# Substitutions in a minibinder against tRNA delta-isopentenylpyrophosphate transferase

The target is tRNA delta-isopentenylpyrophosphate transferase from Methylobacteriaceae, or possibly one domain of it.

Target sequence: MTAAAKIKEVLERYGETYDARKGGTVWEVQGTPVISHKCLERVAAKAGIAFEKPTILRAERDEAVIMVAGSLDKRSEWSIGEALVNVNYRVSGKQAAYVYAMAEKRGKDRVILKLVELHGLAYSEEEADEFKKAGRQQDDTVDPDVAANEFIASCKKRIADAPDTATLAGWWNTDERRQAFRDFDLNDDECRELQQLVTARVEALKPRAVS

Starting binder: SELLEEYKKRYENLVEDLKEMLKNDVFSYESIADFINIRLNRIASYLTEEPKDRLIELVREAQELNKDKSEEVQEELEEDIEIIEDIYERKKKQ

Predicted complex (target, then binder):
């Protein structure tokens, strides 16, 4: 009946659990359900979806457009995945080999959703940056890439505004901060930048020795 | 070659960052261990997200689709294949 009930039914059919908690299988972006990529891959494996060789429609160093096709039983579906570096795929510049992998992932996830009859009810994690229905929601469910960028920005502001090293330590060393880096799936460059900012802020605060 | 050098650089940066964090009392031991674990997984999982053969196949399809493009584009795509192969050979050796 509801989209959530249908998604749960399909996930359970293929041995997956609808888990809306952090790090789970399903979340919402602006009211639209989004399913994790890893969950969709497990669904495809359990369902026995057969993927055809992908077809590259456009290939540049910083852009890929790839058609992916697959079948389940007597039904066939296809879709197009697209990745443009720093437009709809968060990556730093010299990882061109991986733009093709991301485009393929997007196409593959869409084919899985079509074959298991969830297309139009849910989106894949890799598609979430394509939603622009209304302004920002107060809902805790957001696009993972947008959420990661906002989290990073909040970390940078917190570091810059920290009045002393005790405040930085009280934040950096919490379980919440450690888990957040995992939950937002921060990449190596993002992690390193934040740690370097903490180190730099500690250095900037040293001349404030107590009298 | 460039991608391989980038990954080597990332591991060297990680070691340097660990040494710097250990000198700084702001970072607890538990946070340092957790932080280095995250970064190791990101560096390693970056290489394991796609099968080698599939990535090479995608790049070769890109070369065919762009066969009329400049020699520079073709050379860059061939370098990507070499980098993918080198990374997977190093990963196999652990």
């Amino acid at each position: 009946m509801t989209a959530a009930a249908k998604i749960k039914e399909v996930l359970e059919r293929y041995g997956e659990t609808y888990d809306a908690r952090k790090g789970g299988t399903v979340w919402e972006v602006q009211g639209t359900p989004v399913i994790s990529h890893k969950c969709l891959e497990r669904v495809a494996a359990k369902a026995g979806i057969a993927f055809e060789k992908p077809t590259i429609l456009r290939a540049e160093r910083d852009e890929a457009v790839i058609m992916v096709a697959g079948s389940l039983d007597k039904r066939s579906e296809w879709s197009i995945g697209e990745a443009l570096v720093n437009v709809n795929y968060r990556v730093s510049g010299k990882q061109a080999a991986y733009v093709y992998a991301m485009a393929e992932k997007r196409g593959k996830d869409r084919v899985i959703l079509k074959l298991v009859e969830l297309h139009g009810l849910a989106y894949s994690e890799e598609e979430a940056d394509e939603f622009k229905k209304a302004g920002r929601q107060q809902d805790d469910t957001v696009d993972p890439d947008v959420a990661a960028n906002e989290f990073i920005a909040s970390c940078k502001k917190r570091i810059a505004d920290a009045p002393d090293t005790a405040t930085l330590a009280g934040w950096w060393n919490t379980d919440e901060r450690r888990q957040a880096f995992r939950d937002f799936d921060l990449n190596d460059d993002e992690c390193r930048e934040l740690q370097q900012l903490v180190t730099a802020r500690v250095e900037a605060l040293k001349p404030r020795a107590v009298s | 070659s460039e991608l391989l050098e980038e990954y080597k650089k990332r591991y060297e940066n990680l070691v340097e960052d660990l040494k710097e964090m250990l000198k700084n009392d702001v970072f607890s031991y538990e946070s340092i261990a957790d932080f280095i674990n995250i970064r190791l997984n990101r560096i390693a999982s970056y290489l394991t997200e796609e099968p080698k053969d599939r990535l090479i196949e995608l790049v070769r399809e890109a070369q065919e689709l762009n066969k009329d493009k400049s020699e520079e584009v073709q050379e860059e795509l061939e370098e990507d294949i070499e980098i993918i192969e080198d990374i997977y050979e190093r990963k196999k050796k652990q």

All structures here are computer models, and all binding effects are predicted from them, not measured.

## Round 1: M21Q

The predicted change in binding for M21Q is a large decrease. In the binder's first helix, M21 rests against the target's Q195. Glutamine is similar in length but polar, so it may replace that greasy contact poorly. The variant has no reliable pose in which to check this.

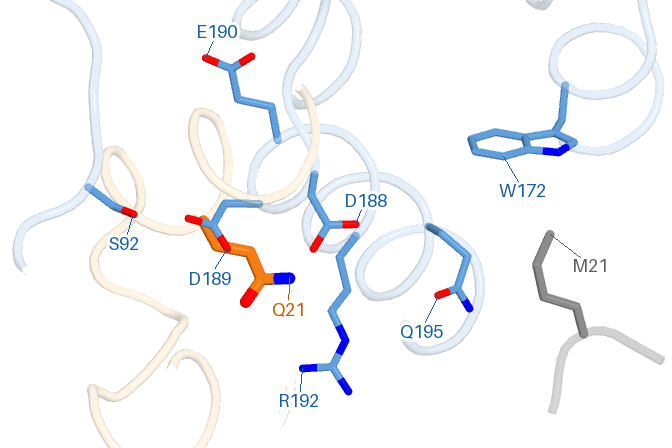
M21Q overlaid on the earlier pose near the target's W172 and Q195, with the old side chain gray, the new one orange and target residues blue. These views use one predicted model apiece and draw its polar contacts as dashes; the text follows the consensus of the predictions, so the two can differ.

## Round 2: M21T, S31Q and R39H

Once M21T, S31Q and R39H are made, the modelled interaction is badly undermined. Besides shortening M21, they alter the binder's second helix, where S31 hydrogen-bonds to the target's N173 and R39 forms a salt bridge with its D188. Glutamine needs more room than serine, and histidine is mostly uncharged. With no dependable pose, any of them could be responsible.

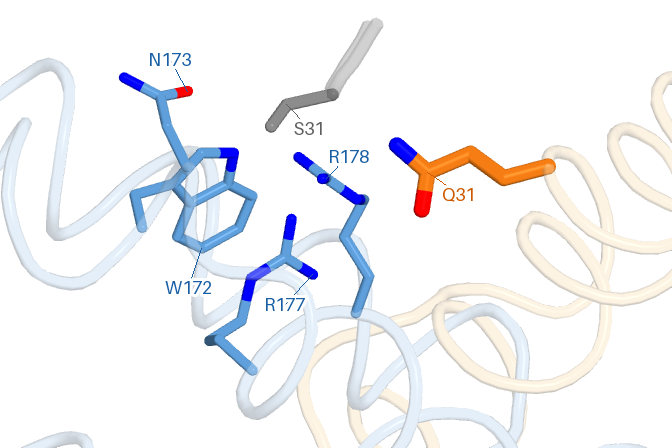
S31Q overlaid on the earlier pose, beside the target's W172, N173, R177 and R178.

## Round 3: S31V, E57D and L65R

It seems that S31V, E57D and L65R together are very unfavorable to predicted binding. V31 packs against the target's W172 and N173, but lacks the hydroxyl that bonded to N173. The binder shifts, gaining contacts with the target's Q196, V202 and K206 while losing others with D189, R192 and L168. Positions 57 and 65, in the third helix, make no lasting target contact, though they could affect the fold.

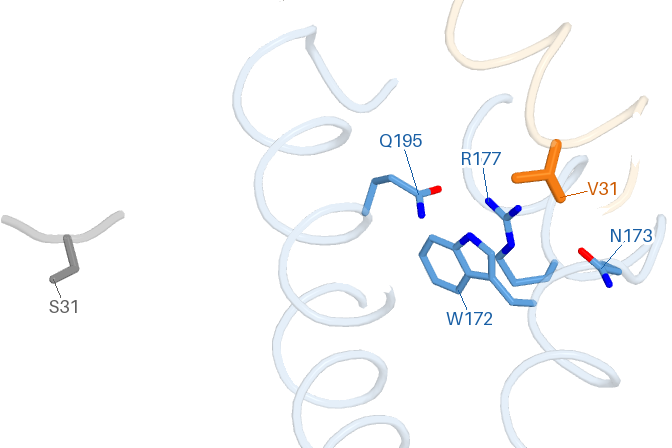
S31V near the target's W172 and N173, with the old binder overlaid on the new pose.

## Round 4: I38Y

I38Y renders the binder more potent in the prediction. In the second helix, I38 simply lies against the target's R182. Tyrosine keeps that contact, reaches C191 and hydrogen-bonds to the backbone of F181 and L186. A longer side chain with a polar tip appears to suit this spot, even though the binder's N37 loses its hydrogen bond to R182. The binder's M21 also picks up the target's W172. I38Y joins the best design so far.

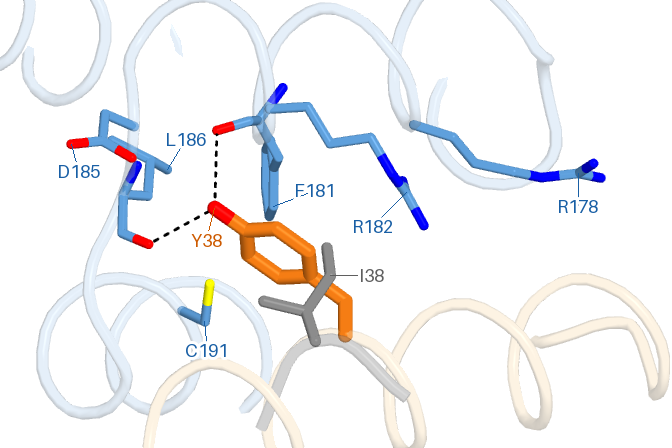
I38Y among the target's F181, R182, L186 and C191.

## Round 5: M21Q, R42K and E82D

The combination of M21Q, R42K and E82D severely compromises predicted affinity and leaves no credible pose. The binder's R42 pairs with the target's D185 and bonds to the backbone of L186, a double role that lysine may struggle to fill. The binder's E82 has no regular target contact. M21Q, costly in round 1, could account for the drop by itself.

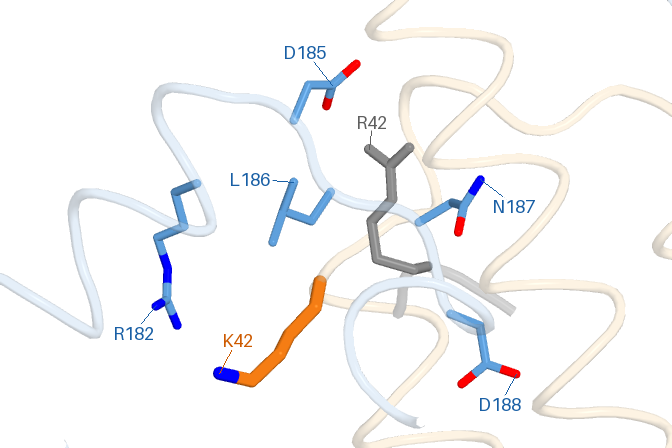
R42K overlaid on the earlier pose, near the target's D185, L186 and N187.

## Round 6: S70G

S70G seems not to matter for predicted binding. Neither serine nor glycine in this binder loop holds on to the target. The pose moves and the binder's M21 and Y46 give up some packing, at no evident cost. The substitution is not kept.

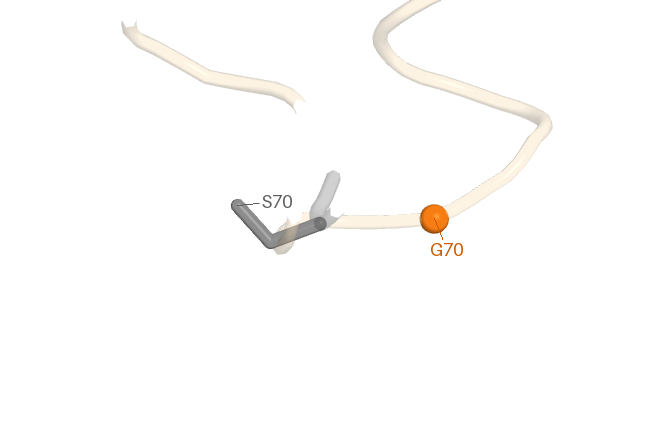
S70G with the old binder overlaid on the new pose and no target residue close enough to draw.

## Round 7: M21Q

With Y38 now in place, M21Q alone brings a large decrease in computed binding. Methionine here sits against the target's W172 as well as Q195, and the glutamine variant again finds no trustworthy pose. In this background, the nonpolar packing may be hard to give up.

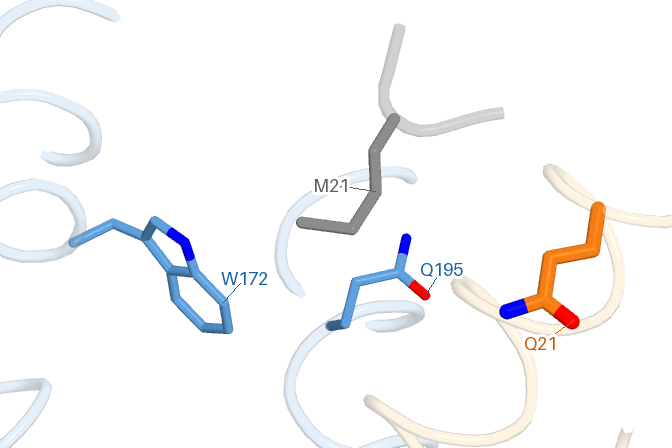
M21Q overlaid on the earlier pose, beside the target's W172 and Q195.

## Round 8: V26K, S28L and R39P

With V26K, S28L and R39P, the predicted interaction is greatly weakened, and no convincing pose emerges. In the binder's first loop, V26 nestles among the target's L168, A169, V198 and V202, an unwelcoming patch for a charged lysine. Leucine cannot make S28's side-chain hydrogen bond to the target's N173. Proline removes R39's charge and may distort the helix. These effects cannot be separated.

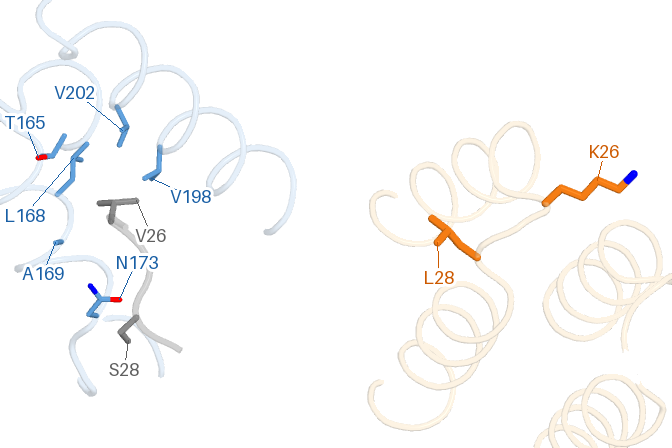
V26K and S28L overlaid on the earlier pose, near the target's L168, A169, N173, V198 and V202.

## Round 9: N24K, F35L and R39E

In the best design so far, N24K, F35L and R39E appear highly unfavorable to modelled binding. The binder's N24 only grazes the target, but F35 fits against its W172, F181, C191 and Q195, a space leucine may underfill. R39E would put a negative charge beside the target's D188, trading attraction for repulsion. Without a reliable pose, both explanations are tentative.

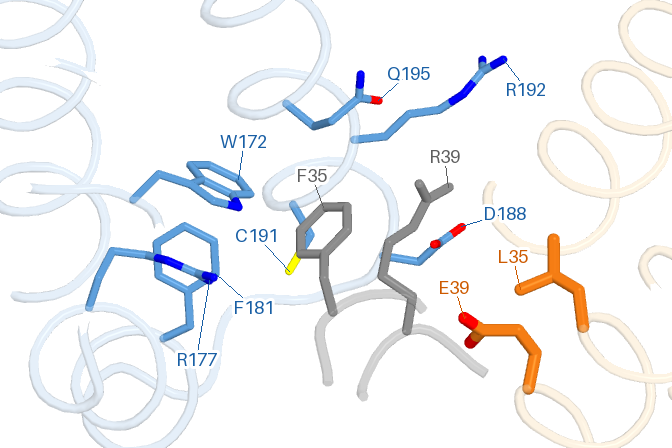
F35L and R39E overlaid on the earlier pose, near the target's W172, F181, D188 and C191.

## Round 10: M21Q, N37E and D80I

M21Q, N37E and D80I together make the binder more potent in the model. In a shifted pose, Q21 hydrogen-bonds to the target's Q195, as does the binder's D17. Position 37, previously without a stable contact, now forms a salt bridge to the target's R182. I80, in the fourth helix, has no steady target contact, and the binder's F27, S31 and F35 lose some packing.

Glutamine at 21 evidently depends on context. The new salt bridge may help hold a pose that accommodates it, but neither N37E nor D80I is tested alone. All three are carried forward.

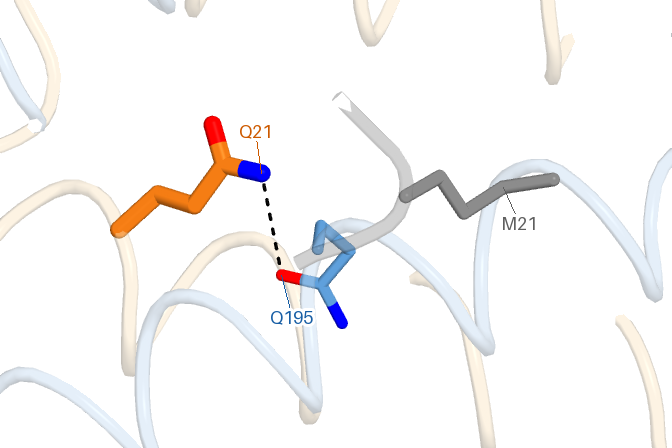
M21Q beside the target's Q195, with the old binder overlaid on the new pose.

## Round 11: I43S

The I43S substitution sharply compromises expected affinity. I43, late in the second helix, leans on the target's D188, and the smaller serine loses that contact. The pose changes, and the binder's R10, N13 and E16 lose polar links to the target's D189 and R192. Isoleucine's bulk probably helps seat this end of the interface.

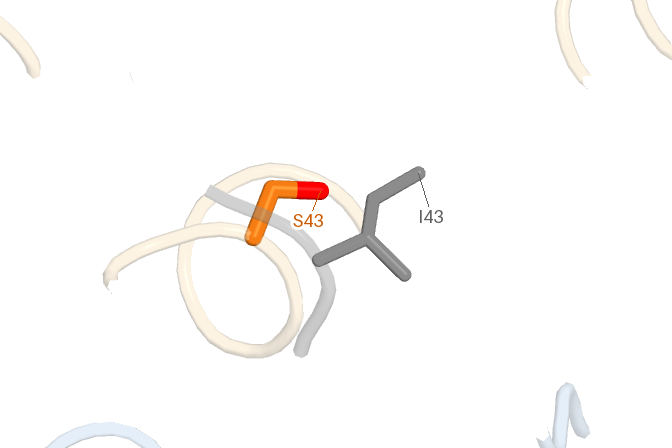
I43S with the old binder overlaid on the new pose and no target residue near enough to show.

## Round 12: E78Q

E78Q seems to hurt predicted binding. It removes a negative charge from the binder's fourth helix, but neither residue engages the target consistently, so the contacts do not explain the loss.

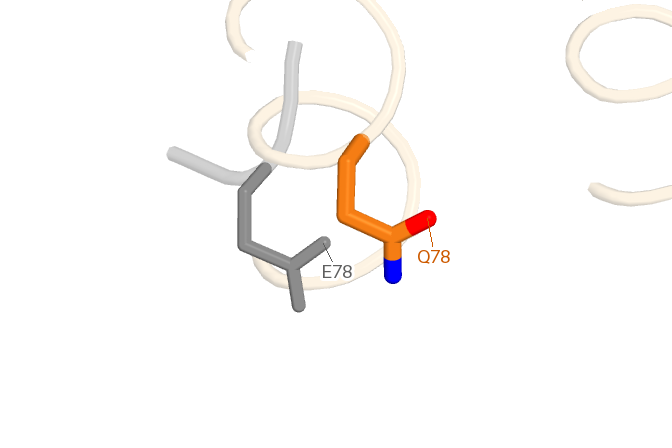
E78Q, with no target residue close enough to draw.

## Round 13: E30R, D34G and Y38P

For E30R, D34G and Y38P, computed binding falls steeply, and no dependable pose remains. The binder's E30 just brushes the target's R178, which arginine might repel. Glycine removes D34's salt bridge to the target's R182, and proline cannot supply Y38's hydrogen bonds. Both also tend to destabilize helices, so several causes are plausible.

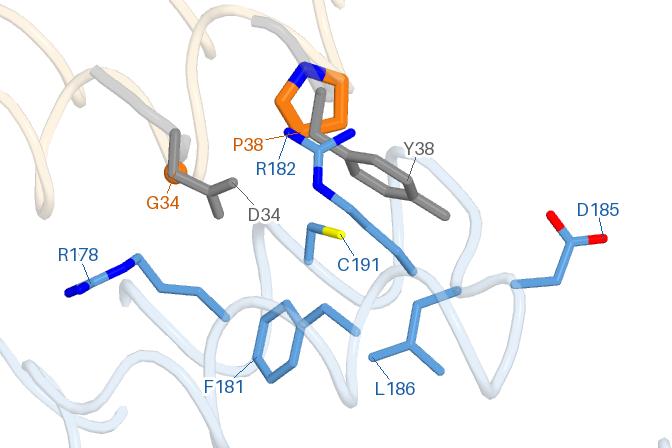
Y38P and D34G overlaid on the earlier pose, near the target's R178, F181, R182 and L186.

## Round 14: Y29E, E37F and E71R

Once Y29E, E37F and E71R are in place, the predicted interaction is much weaker. The pose shifts, and F37 makes no lasting contact where E37 paired with the target's R182. Binder positions 29 and 71 lack steady target contacts before and after. This fits a useful role for the salt bridge without isolating it.

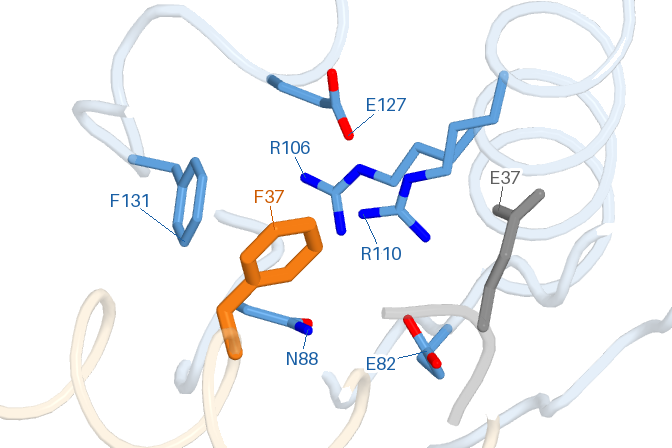
E37F near the target's N88, R106, R110 and F131, with the old binder overlaid on the new pose.

## Round 15: E20L

E20L appears unfavorable to predicted binding. In the first helix, E20 lies against the target's T199. Leucine loses that contact as the binder moves, which suggests that this spot favors glutamate's reach or polarity over a greasier side chain.

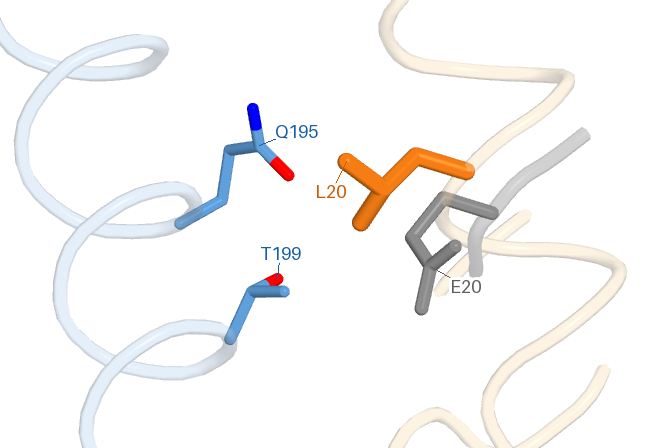
E20L near the target's Q195 and T199.

## The best design

The round 10 design, carrying M21Q, N37E, I38Y and D80I, finishes best. It is predicted to bind far better than the starting binder, and its interface is modelled with confidence.

Final sequence: SELLEEYKKRYENLVEDLKEQLKNDVFSYESIADFIEYRLNRIASYLTEEPKDRLIELVREAQELNKDKSEEVQEELEEIIEIIEDIYERKKKQ

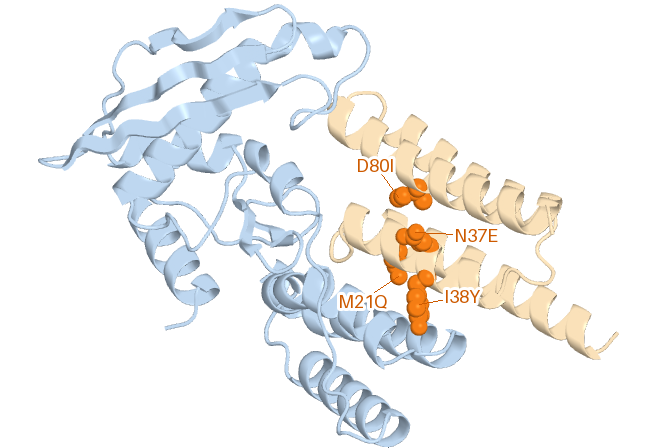
The final complex, with the target pale blue, the binder pale orange and side chains that differ from the start as orange spheres.

## What this target wants

The predictions favor tyrosine at binder position 38, bonding to the backbone of the target's F181 and L186, and bulky, nonpolar isoleucine at 43. Glutamate at 20 is preferred to leucine. Each of these rests on a single substitution.

Contacts and combined substitutions suggest the rest. The favored design offers acidic D34 and E37 to the target's R182, basic R10, R39 and R42 to its acidic stretch from D185 to D189, and polar N13, E16 and D17 to its R192. Nonpolar V26 and F27 cover the patch around the target's W172 and V198, while F35 rests on its Q195. Small, polar S28 and S31 bond to its N173. Glutamine at 21 is favored only in the company of E37 and I80.

The predictions argue against shrinking I43 and, less directly, against proline or glycine in the second helix, a charge at 26, or losing the serines and salt bridges. Even positions without target contacts deserve care, as E78 shows.